# Side-chain changes in a nanobody against a Bacillales NUDIX protein

Target, a NUDIX domain-containing protein from Bacillales (possibly one domain of it): MNHPIRVKAGALIIQDQKVLLAKFKDENGIHYNLPGGGVEKGESTSEAAVREAKEEAGVDVIVANLAFIYEYAPHQNDYIFGNTPNLSLFFDCRISGMDSPLPDSPDLNQVGAEWILIVKLETITLYPKIQPQIKAYAAGLYSADLIEESRLGK

Starting nanobody (VHH): EVQLVESGGGLVQAGGSLRLSCAASGFTSSNYIMTWYRQAPGKEREWVAAILHTGRSNYADSVKGRFTISRDNSKNTVYLQMNSLKPEDTAVYYCNVLDLDGEYEEGDYWGQGTQVTVSS

Computed backbone of the complex, before any changes:
């Protein structure tokens, strides 16, 4: 039996009033995520964030601090994102090297990575829908907090 | 209905000062950020300064030391004191409120803007 909560890690990469997002296309159209994914065997959460930034955004980063934590509890959200509960730790990351085009092992549906102006975050489809928290963090006025999917806007 | 009304813009000579006001009505959230943005012709809207409902504030590097954001603790009114103005500060200044409690479906709200023109 798997543990009831899966741990994920991701990277919040903000530069020049823009945030770097992974871009996806599926049958419902274009959507974006913060670079991130499951923590793998043998790595810490911050190591997973660095790895995911490289894989999904093509950048080498240094972790500065924890920005915020996101929780998906399926039973509180009509299982809209599946049956697996998760906690995603999003780290404030600074680019330390800029080389890459798209990553070596992109997700099946990933079509790229893109810098998005923070002031325009409401113009894109972002999952989870944490545009307010990203904006508040970018303003330097938001400390680490738990963001529950059940409390986000639709 | 949430409404934001900016005022206090105008024409001022370089080195001068202006004080902008933003009055919010219809907004009842207790956990929010009020922000000033600006937009010069042909450019993207640029973040300038923000203030949390607690009074904590932050500034863009380009205005730090010259601009001061503040709020009236008894009202939903925010001020932007702009000193040592430069021609580069010429823009329409917009007020924004961002609801952090999730009480409003839109997430944030914008005013109509007030013009600031700094002549050399």
């Amino acid at each position: 039996m798997n543990h009831p909560i899966r741990v994920k890690a991701g990277a919040l990469i903000i530069q020049d009033q823009k945030v770097l997002l992974a871009k996806f296309k599926d049958e419902n159209g274009i959507h974006y995520n913060l670079p991130g994914g499951g923590v793998e065997k043998g790595e810490s959460t911050s190591e997973a964030a660095v790895r995911e930034a490289k894989e999904e955004a093509g950048v080498d980063v240094i972790v500065a601090n924890l920005a915020f934590i996101y929780e998906y509890a399926p039973h509180q959200n009509d299982y809209i994102f599946g049956n697996t509960p998760n906690l995603s730790l999003f780290f404030d990351c600074r680019i330390s090297g800029m080389d890459s085009p798209l990553p070596d092992s992109p997700d099946l549906n990933q079509v790229g990575a893109e810098w998005i102006l923070i002031v325009k975050l409401e113009t894109i489809t972002l999952y989870p829908k944490i545009q307010p928290q990203i904006k508040a963090y970018a303003a330097g006025l938001y400390s680490a907090d738990l963001i529950e999917e059940s409390r986000l806007g639709k | 209905e949430v409404q934001l009304v900016e005022s206090g813009g105008g024409l001022v000579q370089a080195g001068g000062s202006l004080r902008l006001s933003c009055a919010a009505s219809g907004f009842t959230s207790s956990n929010y950020i009020m922000t000033w943005y600006r937009q010069a012709p042909g450019k993207e809207r640029e973040w300038v300064a923000a203030i949390l409902h607690t009074g904590r504030s932050n500034y863009a590097d380009s205005v730090k030391g010259r601009f001061t954001i503040s709020r009236d603790n008894s009202k939903n009114t925010v001020y932007l004191q702009m000193n040592s103005l430069k021609p580069e500060d010429t823009a329409v200044y917009y007020c924004n409120v961002l609801d952090l409690d999730g009480e409003y479906e839109e997430g944030d709200y914008w005013g109509q803007g007030t013009q600031v023109t700094v002549s050399s």

The site is largely helical, with target residues Glu122, Pro132, Lys135 and Ala136 flanked by loops carrying Val119, Lys120, Gly140 and Leu141. The nanobody meets it with its framework and all three CDR loops. Numbering is sequential along each chain, not by an antibody scheme.

All structures and binding outcomes here are computed, and none was measured. Each variant is compared with the baseline, the best design up to that point.

## 1. Asn58Glu

Binder Asn58, in CDR2, hydrogen-bonds to the backbone of target Ala139 and packs against Leu141. Glutamate is predicted to destabilize the complex severely and is not kept. No reliable binding pose emerges. Asparagine's amide can donate a hydrogen bond to a backbone carbonyl, whereas a carboxylate cannot, which may explain the loss.

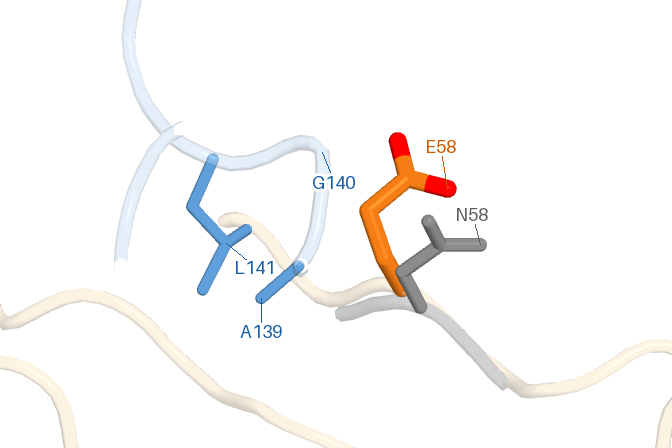
Asn58Glu beside target Ala139, Gly140 and Leu141, with the old side chain gray, the new one orange and target residues blue. Only one of the repeated predictions is pictured each time, with dashes for its possible hydrogen bonds; the text counts only contacts that most of the models share.

## 2. Leu98Val

In CDR3, binder Leu98 rests on target Pro132 and Lys135. With valine, predicted affinity increases, and this variant becomes the baseline. Val98 touches only Pro132, while binder Leu52 gains contact with target Leu141. A shorter side chain may let the surfaces settle together more easily.

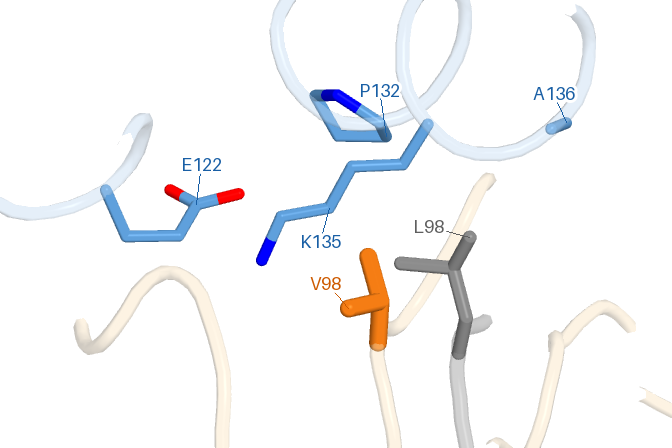
Leu98Val with target Glu122, Pro132, Lys135 and Ala136.

## 3. Tyr104Asp

Binder Tyr104, in CDR3, has no persistent contact with the target. Aspartate is predicted to be harmless but no improvement, so the baseline stands. Asp104 also stays clear of the target. Elsewhere, binder Arg45 meets target Val119 and binder Trp110 hydrogen-bonds to Glu122, without evident benefit.

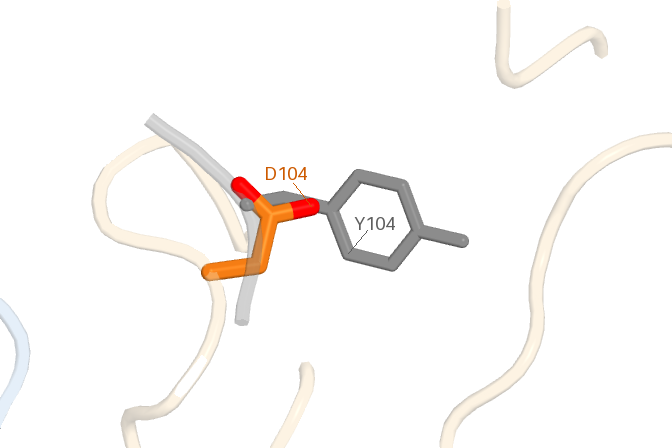
Tyr104Asp, with no target residue near enough to draw.

## 4. Ile33Val + Ser57Asn

Binder Ile33, in CDR1, packs against target Ala136, while Ser57, in CDR2, grazes Leu141. The pair leaves predicted affinity essentially unchanged and is dropped. Both new residues reproduce the old contacts, which fits the outcome, and binder Arg45 again reaches target Val119.

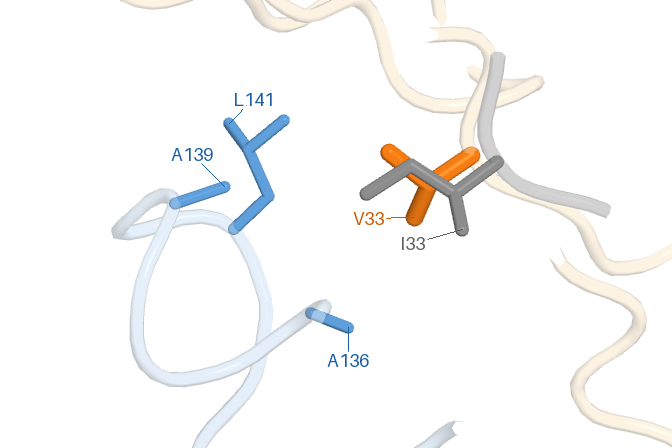
Ile33Val with target Ala136, Ala139 and Leu141.

## 5. Ile33Leu + Glu103Arg

Binder Ile33 lies against target Ala136, and Glu103, in CDR3, makes no lasting contact. Together the changes are expected to enhance affinity, and both enter the baseline. Leu33 reaches target Lys135 as well as Ala136, while Arg103 remains off the interface. Broader packing on the helix is a plausible cause, but the charge reversal could also contribute, and neither change is tested alone.

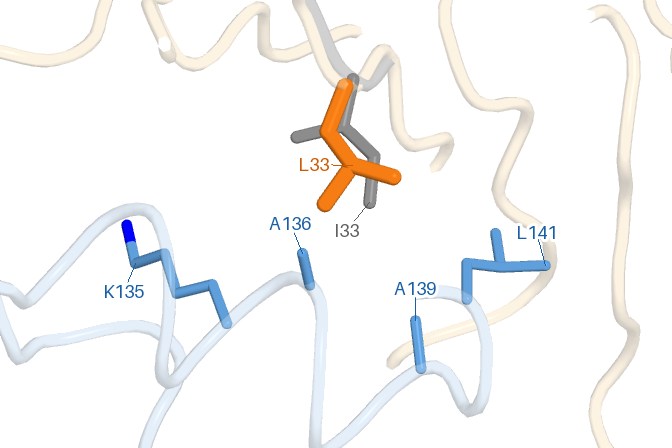
Ile33Leu with target Lys135, Ala136, Ala139 and Leu141.

## 6. Asp108Tyr

Binder Asp108, in CDR3, forms a salt bridge with target Lys135 but also lies against the like-charged Glu122. Tyrosine is predicted to stabilize the complex and is carried forward. It packs on target Glu122, Gln131, Pro132 and Lys135, and binder Trp110 gains a hydrogen bond to Glu122. Relief of charge repulsion and a broad aromatic surface probably outweigh the lost salt bridge.

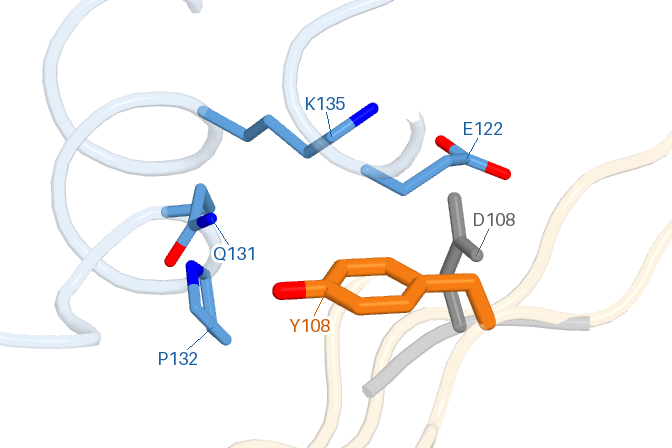
Asp108Tyr with target Glu122, Gln131, Pro132 and Lys135.

## 7. Asp99Ile

Binder Asp99, in CDR3, only brushes target Pro132. Isoleucine is expected neither to help nor to hurt and is not adopted. Its own contact is equally marginal. Binder Val98 gains target Lys135 and the Leu100 backbone hydrogen-bonds to Gln133, but binder Leu33 loses Lys135 and Tyr108 loses Gln131. These shifts may cancel.

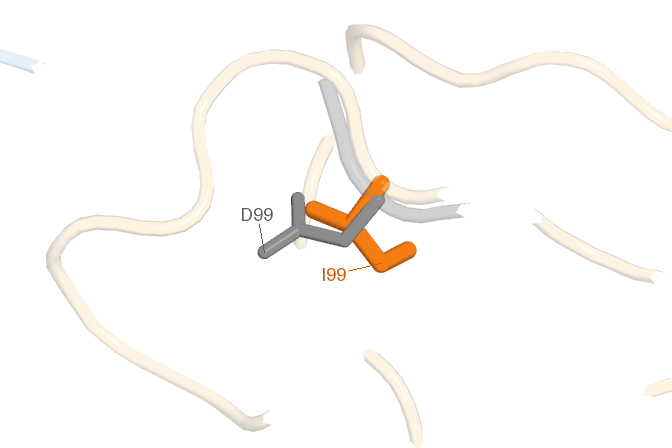
Asp99Ile, with no target residue within drawing range.

## 8. Arg56Tyr + Tyr108Lys

In the baseline, binder Arg56 of CDR2 packs on target Leu141 and hydrogen-bonds to its backbone, while Tyr108 covers Glu122, Gln131, Pro132 and Lys135. The combination is expected to reduce affinity and is discarded. Tyr56 scarcely reaches Leu141, and Lys108 holds no steady contact. New packing of binder Leu33 on target Leu141 and binder Glu106 on Pro132 apparently fails to compensate. Either change, or both, could be responsible.

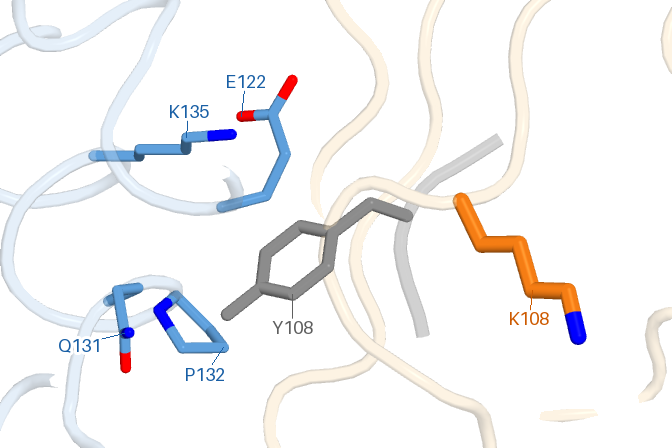
Tyr108Lys with target Glu122, Gln131, Pro132 and Lys135.

## 9. Val98Met

Binder Val98 sits against target Pro132. Predicted affinity decreases sharply with methionine, so valine stays. Met98 extends to target Lys135, and binder Asp101 forms a salt bridge with Arg151. However, binder Leu33 loses Lys135 and Arg56 loses its hydrogen bond to the Leu141 backbone. The longer side chain may push neighboring loops out of position.

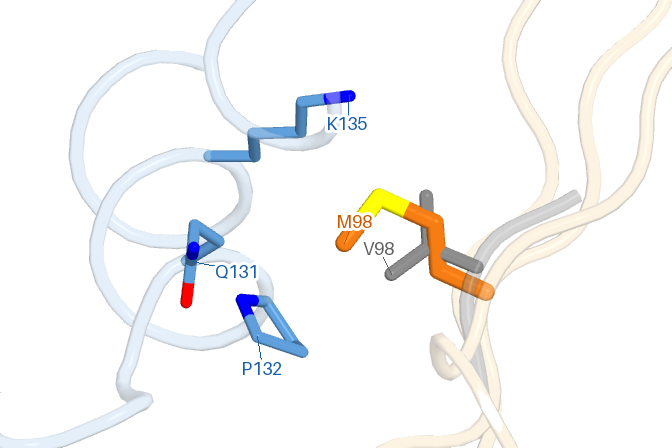
Val98Met with target Gln131, Pro132 and Lys135.

## 10. Gly102Tyr

Binder Gly102, in CDR3, lightly touches target Arg151, Leu152 and Gly153. Tyrosine leaves predicted affinity about level and is not retained. It packs on those residues plus Pro132 and Gln133, and hydrogen-bonds to Gln133 and the Lys129 backbone, while binder Tyr108 loses Gln131. The contacts do not explain why so much added surface brings no gain.

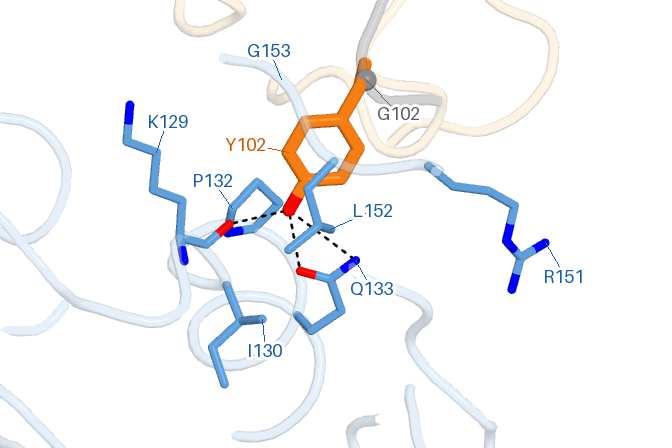
Gly102Tyr with target Lys129, Ile130, Pro132, Gln133, Arg151, Leu152 and Gly153.

## 11. Leu100Val

In CDR3, binder Leu100 packs against target Pro132. Valine is predicted to be harmful, and leucine is kept. Val100 leaves Pro132, contacting target Tyr142 and making a backbone hydrogen bond to Gln133, while binder Arg56 loses its hydrogen bond to Leu141. Leucine's reach may be needed to cover the proline ring.

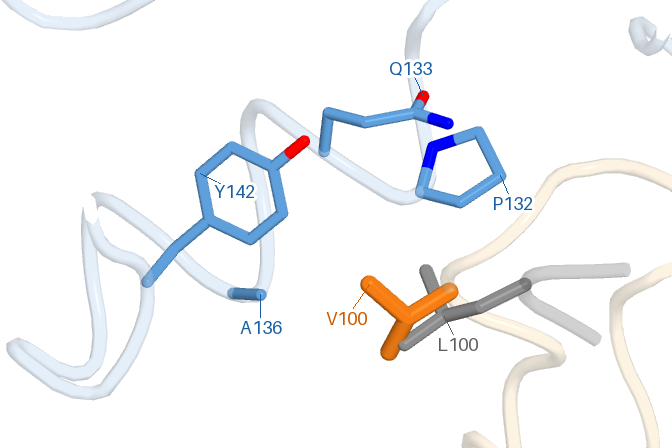
Leu100Val with target Pro132, Gln133, Ala136 and Tyr142.

## 12. Glu105Phe

Binder Glu105, in CDR3, lies against Lys154 at the target's C-terminus. Phenylalanine is predicted to be harmless, with no clear gain, and the baseline is unchanged. The ring packs on target Pro132 and Gly153 instead, perhaps an exchange of similarly useful contacts.

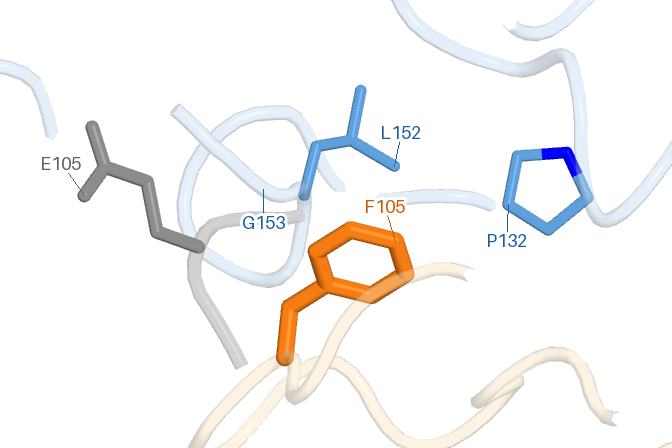
Glu105Phe with target Pro132, Leu152 and Gly153, the old binder superimposed on the new pose.

## 13. Tyr104His

In the current baseline, binder Tyr104 just skims target Gly153. Histidine has no appreciable effect on predicted affinity and is left out. Like aspartate earlier, it forms no stable contact, suggesting that this position contributes little.

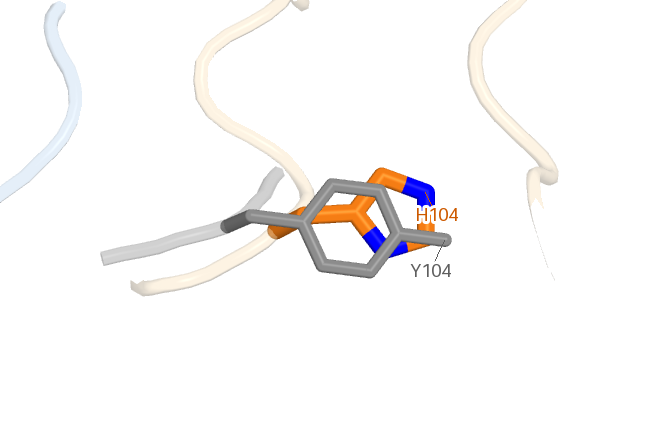
Tyr104His, with no target residue close enough to show.

## 14. Val98Phe

The baseline's Val98 contacts target Pro132. Phenylalanine is predicted to destabilize the complex strongly and is rejected. The ring meets target Lys135 instead of Pro132. As with methionine, binder Leu33 loses Lys135 and Arg56 loses its hydrogen bond to Leu141. Valine outperforms every larger residue tried here, which points to limited room.

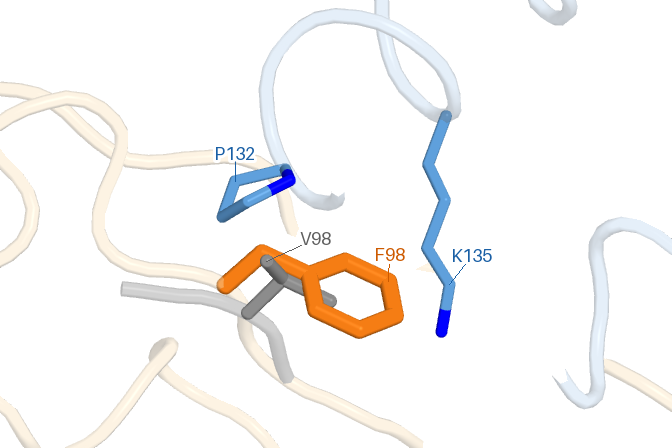
Val98Phe with target Pro132 and Lys135.

## 15. Leu100Ala

Binder Leu100 rests on target Pro132. Alanine is expected to hurt binding, so leucine remains. Ala100 only grazes Pro132 and Gln133. Together with the valine variant, this suggests that shorter side chains cannot maintain the packing on the proline.

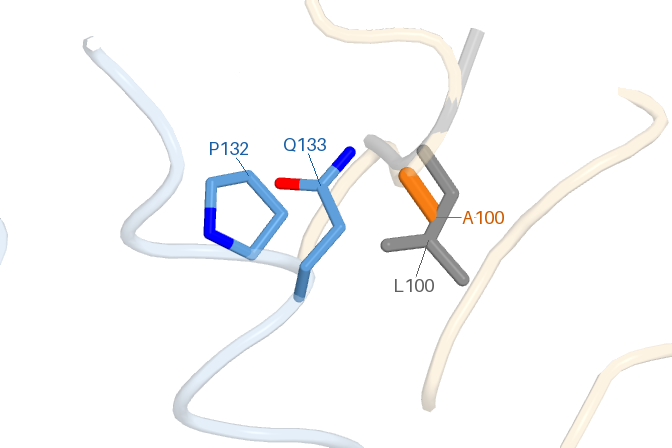
Leu100Ala with target Pro132 and Gln133.

## The best design and what the target favors

The best design is variant 6, which carries Ile33Leu + Leu98Val + Glu103Arg + Asp108Tyr. Its predicted affinity is far higher than that of the starting nanobody, and its interface is modelled with confidence.

Final sequence: EVQLVESGGGLVQAGGSLRLSCAASGFTSSNYLMTWYRQAPGKEREWVAAILHTGRSNYADSVKGRFTISRDNSKNTVYLQMNSLKPEDTAVYYCNVVDLDGRYEEGYYWGQGTQVTVSS

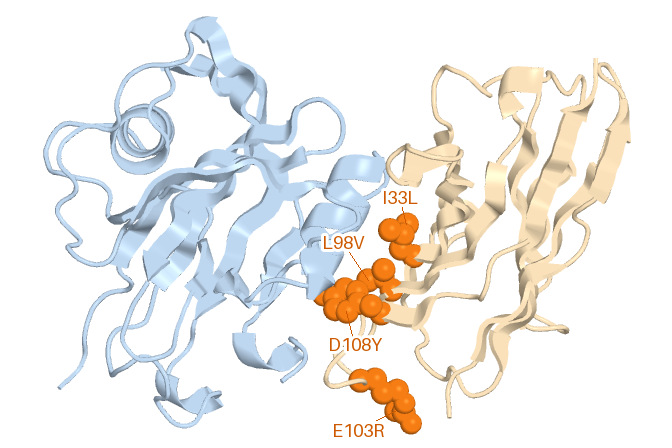
The final complex, with the target pale blue, the binder pale orange and side chains that differ from the start as orange spheres.

The predictions favor well-fitted packing around target Pro132 and Lys135. This means a compact valine at binder position 98, the longer leucine at 100, and tyrosine rather than aspartate at 108, beside target Glu122. Leucine at 33 suits target Lys135 and Ala136, although its predicted benefit is not separated from that of Arg103.

In CDR2, the favored design keeps Asn58 and Arg56 hydrogen-bonded to the backbone of target Ala139 and Leu141, with Leu52 packed alongside. The framework completes the interface, though no variant changes it. Binder Tyr37 and Trp110 cover target Val119, Trp110 also bonds to Glu122, Trp47 meets Gln17 and Ala139, and Glu44 pairs with Lys120.

The predictions argue against glutamate at binder position 58, bulk at 98, shorter side chains at 100, and replacing Arg56 and Tyr108 together with tyrosine and lysine. The changes tried at 99, 102, 104 and 105 make little difference, even where they add contacts.